The site on Protein GrpE poses a problem of mixed chemistry: its helices present long stretches of nonpolar side chains bordered by charged ones. A binder has to cover the greasy surface without stranding those charges away from water or a partner.

Target sequence: MSDTENKPQDDIETPEDEAFKAEASNDAGEAENELDPVLKLTAELDSMRDKLLRALAEAENTRRRAERDVADARSYAVSSFAKDMLDVSDNLSRAVGSVDEAALADVPDAVKNVVEGVAMTEKALISKMERHGVKKVDPQPGDTFDPHKHQAVAQIPSDQGAGKIAAVMQTGFVIGERTLRAAMVAVSSGPAAGGADAAGGSGGNVDMKA

Starting design, a two-helix minibinder of 73 residues: GDDDLDELEEALEDIAKILERLAEALVEAVEELEGDGGDDAVYEILRKLISALSSAIDASIRIMRRFERRRRR

Co-folded model of the target and the binder:
């Protein structure tokens, strides 16, 4: 069955596993409930758990004997690893964001507890990184644009003076003085002239490339 | 310095241990569904949650292996 809408070509979920005639695994017909694809994903999650437990054990053994690069290579490494750890944070955010609050009422309590645990884990990861010099870059409207920490991706009219930050579109992060990810901001072009600006760019774009 | 790298690695490992427990709890929760948890919305939530959690675990493993490779050099 199409466990996912990703067009898994022709019923073949895994390209080389002919032993898995996908929909034949249940043969009960009606047992093709939507839980079967979830069970396949949980089996993969279980495999990843096992890999993670082994990786944790190996990391501990390796740490006892570790020799490490020092000096400038190590400074580079700290920011490189911190940047990679944002990938973990991003995935945890995605996990929490995959749950509509209204739909959460329909899931089992055990699943709700996992969602809450993931949210707390993301906060804990960020908090741990903050103790080691990772800081969020989240400027406020009116702040001065700083090209070391900010990237201007738009210029918009606003009540702020021309050249000041008008809005933050994505927060950034730094470690010490090194930028891990610039904050994406809109820079003010100055106050709008009497509201007429609203008409200029927002047109009724039904045909706007329809 | 050196303390920052070791502490970042410890932070990642602490998070990974929590992720492992969350994954275990999620797998167990799914396995206890009676087969009539057939609400499409519930299945979509589960699919997305499992996928994102697996990706977080995979990223954690990759980063831990980067820490190990740095030590071996």
């Amino acid at each position: 069955m199409s466990d996912t809408e990703n067009k898994p070509q022709d019923d073949i979920e895994t390209p080389e596993d002919e032993a898995f005639k996908a929909e034949a695994s249940n043969d009960a017909g009606e047992a093709e409930n939507e839980l079967d694809p979830v069970l396949k994903l949980t089996a993969e999650l279980d495999s990843m758990r096992d890999k993670l437990l082994r990786a944790l054990a190996e990391a501990e053994n390796t740490r006892r004997r570790a020799e490490r690069d020092v000096a400038d290579a190590r400074s580079y490494a700290v920011s490189s690893f911190a940047k990679d750890m944002l990938d973990v944070s991003d995935n945890l955010s995605r996990a929490v964001g995959s749950v509509d609050e209204a739909a959460l009422a329909d899931v089992p309590d055990a699943v709700k507890n996992v969602v809450e645990g993931v949210a707390m884990t993301e906060k804990a990861l960020i908090s741990k990184m903050e103790r080691h010099g990772v800081k969020k870059v989240d400027p406020q409207p009116g702040d001065t644009f700083d090209p070391h920490k900010h990237q201007a991706v738009a210029q918009i009219p606003s009540d702020q003076g021309a050249g000041k930050i008008a809005a933050v579109m994505q927060t950034g992060f730094v470690i010490g003085e090194r930028t891990l990810r610039a904050a994406m901001v809109a820079v003010s072009s100055g106050p709008a002239a009497g509201g007429a600006d609203a008409a200029g760019g927002s047109g009724g774009n039904v045909d706007m490339k329809a | 310095g050196d303390d920052d790298l070791d502490e970042l690695e410890e932070a990642l490992e602490d998070i990974a241990k929590i992720l492992e427990r969350l994954a275990e709890a999620l797998v167990e929760a799914v396995e206890e569904l009676e087969g009539d948890g057939g609400d499409d919305a519930v299945y979509e939530i589960l699919r997305k949650l499992i996928s994102a959690l697996s990706s977080a675990i995979d990223a954690s493993i990759r980063i831990m292996r980067r820490f190990e490779r740095r030590r071996r050099r």

Every structure and every effect on binding described here is computed, not measured. Each candidate adds mutations to the current lead, initially the starting design, and they carry forward only if predicted affinity increases.

What happens with A41S, R66D and F67I?

Prediction: Predicted affinity decreases. Binder Arg66 forms a salt bridge with target Asp84, whereas Asp66 puts like charges together. Ile67 still touches target Phe81, and Ser41 has no steady partner. No single mutation can be blamed.

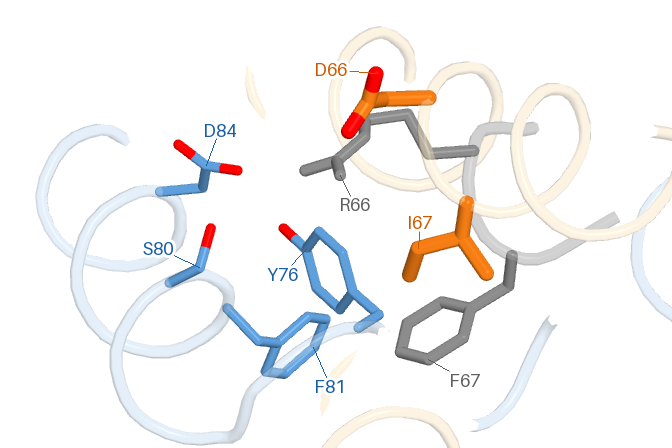
R66D and F67I near target Ser80, Phe81 and Asp84, with old side chains gray, new ones orange and target residues blue. These views use one predicted model apiece and draw its polar contacts as dashes; the description keeps to bonds found in a majority of the models.

How do E7D, L49I and R71E fare?

Prediction: Predicted affinity decreases sharply. The shorter Asp7 loses a hydrogen bond to target His132, and Ile49 only grazes target Ala95 and Val115, which leucine rests against. Glu71 removes a possible repulsion from target Arg63 but gives up contact with it and with Ala66.

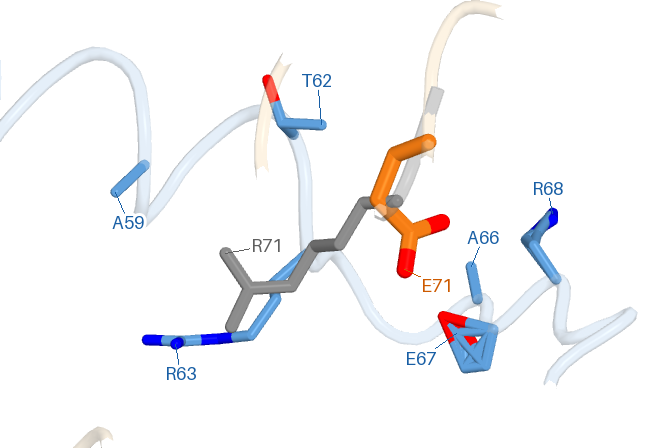
R71E beside target Thr62, Arg63 and Ala66.

What about D2Y, D14W and I61D?

Prediction: There is a large decrease in predicted affinity, and the binder shifts. Trp14 cannot keep the salt bridge to target Lys128. Asp61 loses isoleucine's contacts with target Lys51, Leu52 and Ala55, plausibly because a carboxylate is costly to bury there. Tyr2 finds no lasting partner.

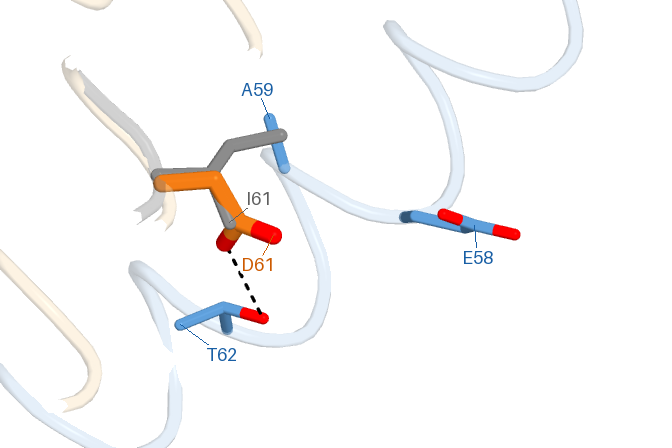
I61D near target Glu58, Ala59 and Thr62, with the old binder overlaid on the new pose.

What do A56T, I57L and M64A do?

Prediction: They greatly decrease predicted affinity, leaving no reliable binding arrangement. In the current lead, Ala56 meets target Leu92, Ile57 meets target Met48 and Leu52, and Met64 meets target Ala55 and Leu56. Reshaping all three may spoil a close nonpolar fit.

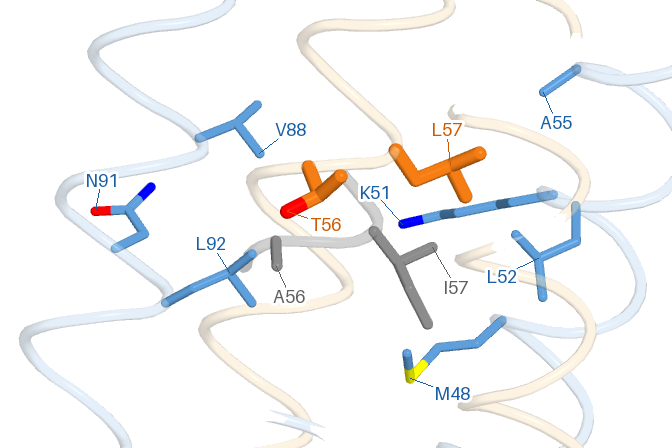
I57L and A56T among target Met48, Leu52 and Leu92.

What follows from L5Q, A16D and L19K?

Prediction: Predicted affinity decreases steeply, and the candidate cannot be placed with confidence. Polar or charged groups replace Leu5, which lies against target Val78 and Phe81, Ala16, against target Leu52 and Leu56, and the lightly engaged Leu19. These surroundings probably compensate poorly for lost water.

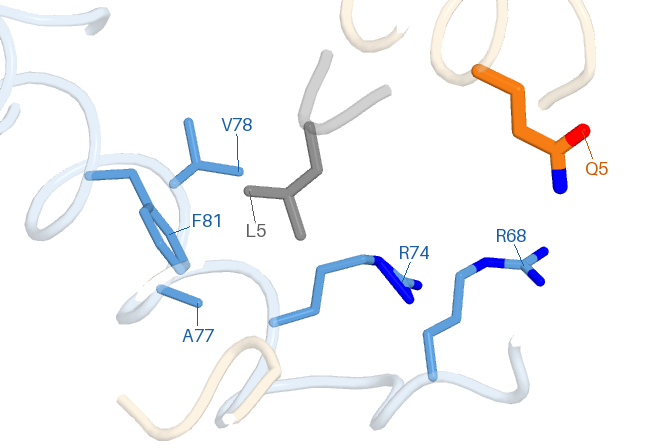
L5Q near target Ala77, Val78 and Phe81, with the candidate overlaid on the earlier pose.

And E7R, E13I and I57W?

Prediction: A large decrease in predicted affinity comes with an uncertain placement. Ile13 cannot form glutamate's salt bridge to target Arg63, Arg7 reverses the charge beside target His132, and Trp57 may crowd target Met48 and Leu52.

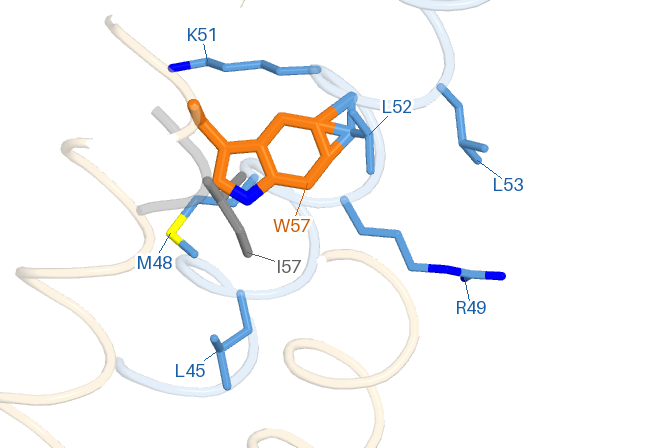
I57W beside target Met48 and Leu52.

How does a candidate with L46F, D58A and F67L compare?

Prediction: Its predicted affinity decreases greatly. Phe46 keeps target Val111 but loses Val38, Ala58 scarcely reaches target Met48, and Leu67 stays on target Phe81. Binder Ala56 also parts from target Leu92, suggesting a looser fit along the second helix.

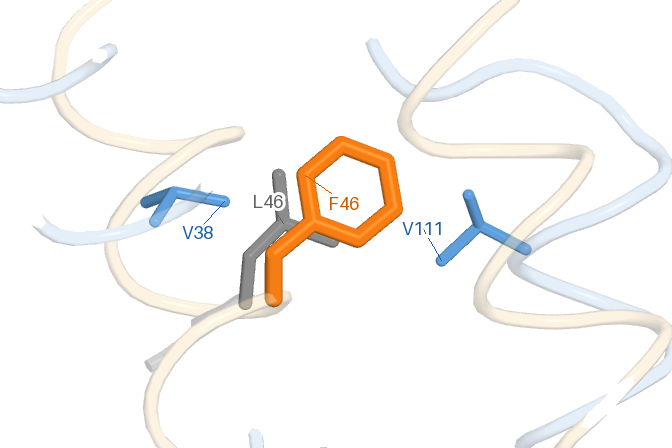
L46F with target Val38 and Val111.

What is the effect of E13M, A52V and I63V?

Prediction: Predicted affinity decreases markedly. Met13 trades the salt bridge with target Arg63 for contact with target Ala59, and the smaller Val63 no longer reaches target Met85. Val52 keeps alanine's partner, target Ala95, without adding another.

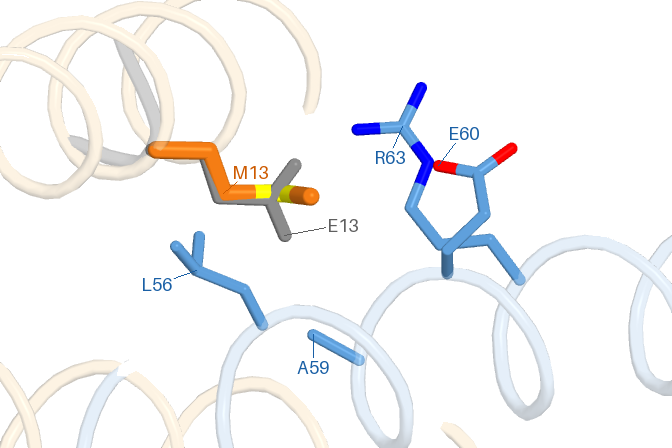
E13M near target Leu56, Ala59 and Arg63.

What about L22M, V42L and A56L?

Prediction: The decrease in predicted affinity is large, and no dependable complex emerges. In the current lead, Leu22 lies against target Val114, Gly117 and Val118, Val42 against target Val107, and Ala56 against target Leu92. All three stay nonpolar, so size or shape is the likelier problem.

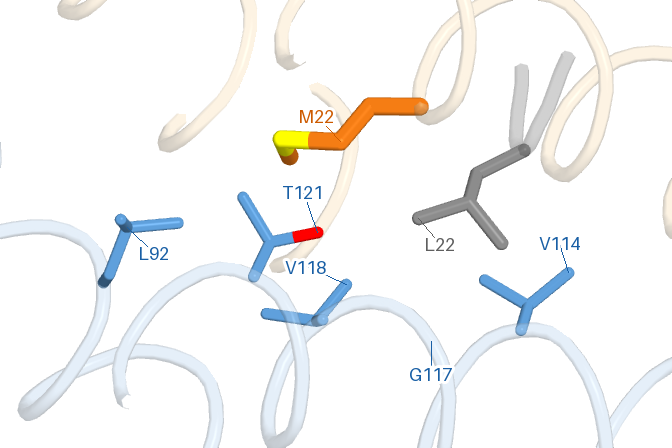
L22M beside target Val114, Gly117 and Val118.

How do I45T, R65E and R66D fare?

Prediction: Predicted affinity increases, and this candidate becomes the current lead. Thr45 retains target Val99 and Val107 but not Ala103, while Glu65 has no steady partner. Binder Leu8, Glu9 and Leu12 gain contact with target Phe81, and Asp66 again sacrifices the salt bridge to target Asp84. Both changes also occur in the first candidate, so the contacts do not readily explain the gain.

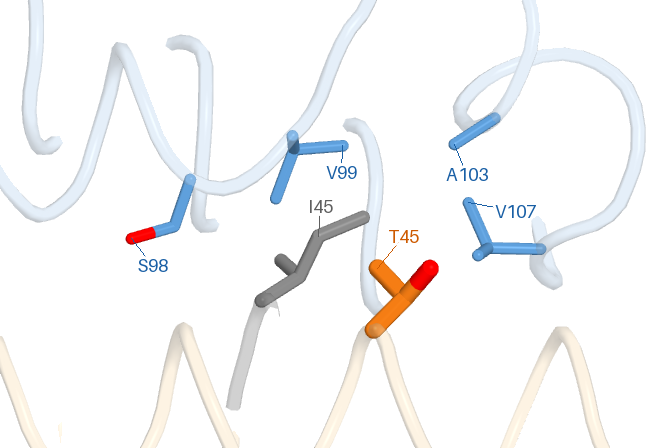
I45T near target Val99, Ala103 and Val107.

What happens on adding I18Y, L49W and E68L?

Prediction: Predicted affinity decreases sharply, with no trustworthy placement. Large rings may not fit where Ile18 meets target Thr121 and Leu49 meets target Ala95 and Val115. Leu68 removes a like charge near target Glu58, but also the group that hydrogen-bonds to target Thr62.

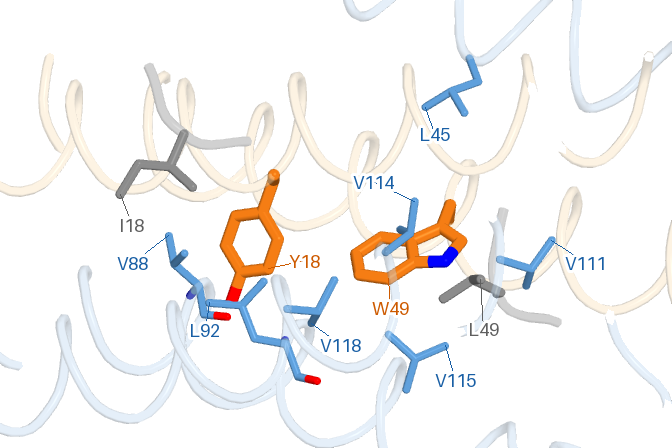
L49W and I18Y near target Leu92, Val115 and Val118, with the candidate overlaid on the earlier pose.

What do K48W, S60Q and R72V do?

Prediction: They decrease predicted affinity greatly and leave the binding arrangement unresolved. In the current lead, Lys48 touches target Ser98, Ser60 just brushes target Val88, and Arg72 has no stable contact. These sparse contacts explain little, though added bulk at binder positions 48 and 60 could interfere.

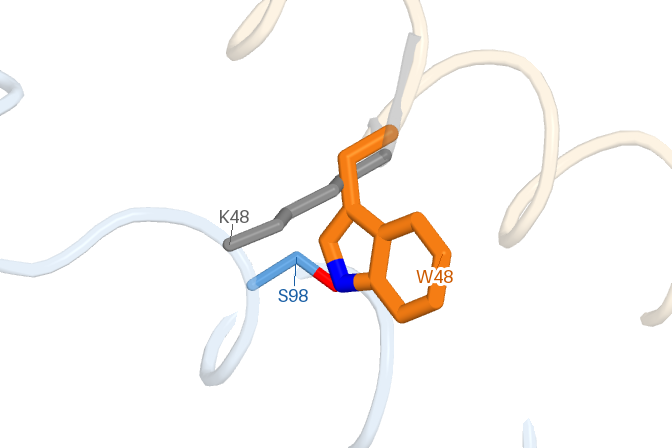
K48W beside target Ser98, with the candidate overlaid on the earlier pose.

And V27E, S55R and A56I?

Prediction: Predicted affinity decreases steeply, and the binder's position becomes uncertain. Glu27 would bring negative charge toward target Leu45 and Asp46. Arg55 and Ile56 enlarge small residues that sit against target Asn91, probably hindering close approach.

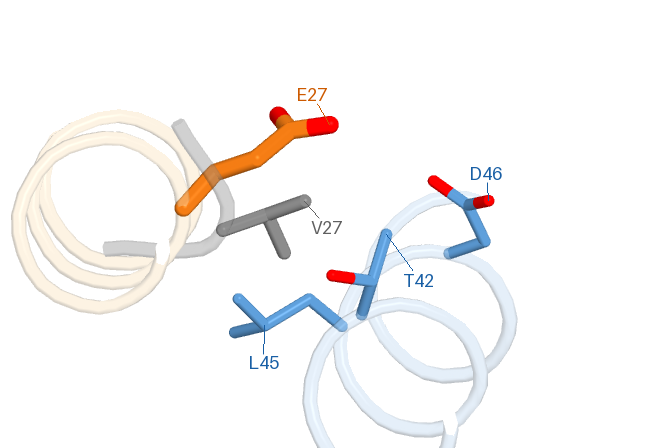
V27E near target Thr42, Leu45 and Asp46.

What follows from L22H, A29I and A41S?

Prediction: An increase in predicted affinity makes this the current lead. His22 still rests on target Gly117 and Val118, and adds hydrogen bonds to target Thr121 and the Gly117 backbone, which a leucine side chain cannot make. Ile29 settles onto target Ala110 and Val111, which alanine hardly reaches, while Ser41 only grazes target Asp106. The new bonds and fuller packing may both contribute, outweighing a lost salt bridge between binder Glu9 and target Arg63.

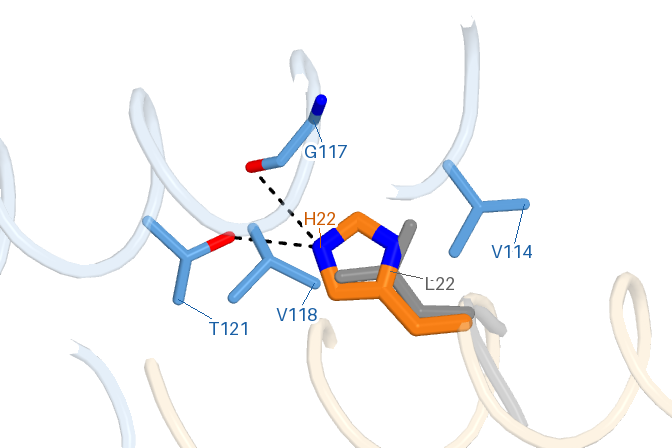
L22H among target Val114, Gly117, Val118 and Thr121.

What is the effect of D4I, A11I and A52M?

Prediction: Predicted affinity decreases. Ile11 adds contacts with target Met85 and His132, and Met52 keeps alanine's partners. However, Ile4 loses a hydrogen bond to target His132, which binder Glu7 takes up, and binder Asp14 loses its salt bridge to target Lys128. The extra nonpolar contact apparently does not repay this rearrangement.

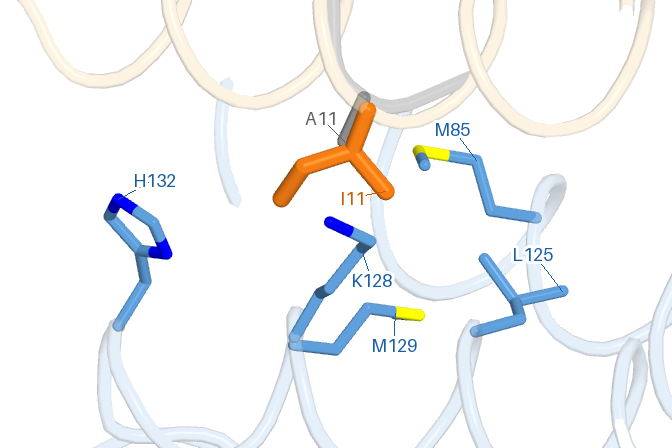
A11I near target Met85, Lys128 and His132.

How does a candidate with L12F, E24M and I29A compare?

Prediction: It shows a decrease in predicted affinity. Phe12 engages target Phe81, Met85 and Val88 more fully than leucine. Against that, Met24 forfeits a salt bridge to target Arg49, Ala29 loses target Val111, and binder Asp14 no longer pairs with target Lys128.

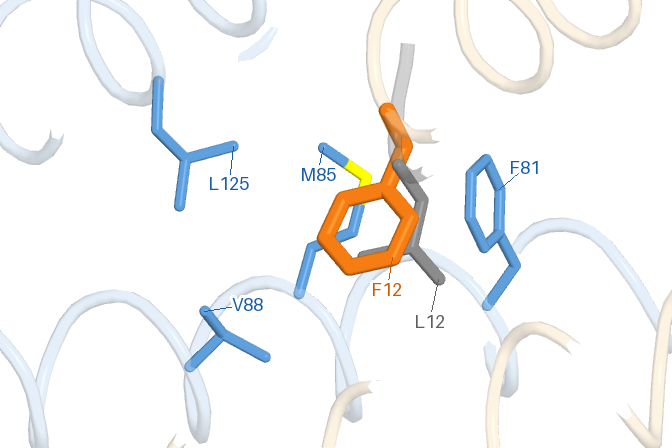
L12F beside target Phe81, Met85 and Val88.

What happens with E13D, I63K and M64W?

Prediction: Predicted affinity decreases greatly, and the candidate has no reliable placement. In the current lead, Glu13 and Met64 both rest on target Leu56, and Ile63 lies against target Phe81 and Asp84. Lys63 could in principle pair with that aspartate, but it may cover the neighboring ring less well than isoleucine. The shorter Asp13 may fall short of target Leu56 and the bulky Trp64 may crowd it, though the three effects cannot be separated.

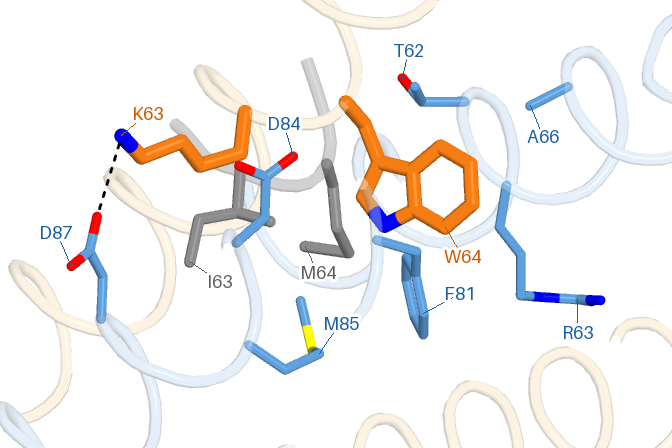
I63K and M64W near target Thr62, Arg63, Phe81 and Asp84.

The best design overall carries I45T, R65E and R66D together with L22H, A29I and A41S: GDDDLDELEEALEDIAKILERHAEALVEIVEELEGDGGDDSVYETLRKLISALSSAIDASIRIMEDFERRRRR

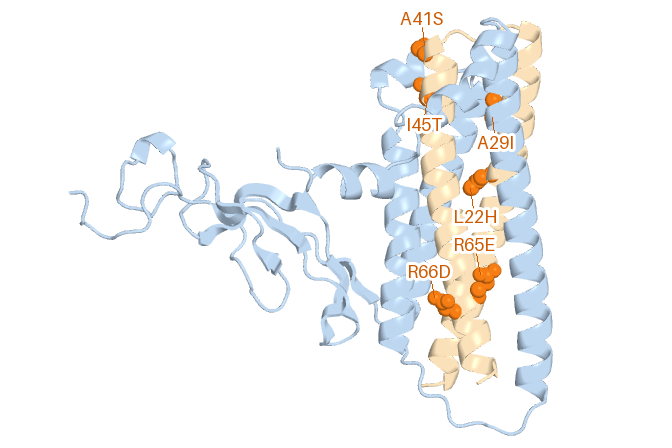
The final complex, with the target pale blue, the binder pale orange and side chains that differ from the start as orange spheres.

The predictions favor a long, closely fitted nonpolar face, though mutations always come in groups and single-position preferences remain inferences. On the binder's first helix, Leu5 and Leu8 cover target Phe81, Ile15 meets target Leu125, and Ile29 reaches target Ala110 and Val111. On the second, Leu49 meets target Val115, Ile57 and Ile61 share target Leu52, and a small Ala56 fits against target Asn91 and Leu92.

Polar groups are favored where they have partners: binder His22 with target Gly117 and Thr121, binder Asp14 with target Lys128, and binder Glu20 and Glu24 with target Arg49. The predictions argue against enlarging binder position 56, reshaping 49 or 57, putting charge at 16, 27 or 61, and trading the salt bridges to target Lys128 and Arg49 for more nonpolar contact.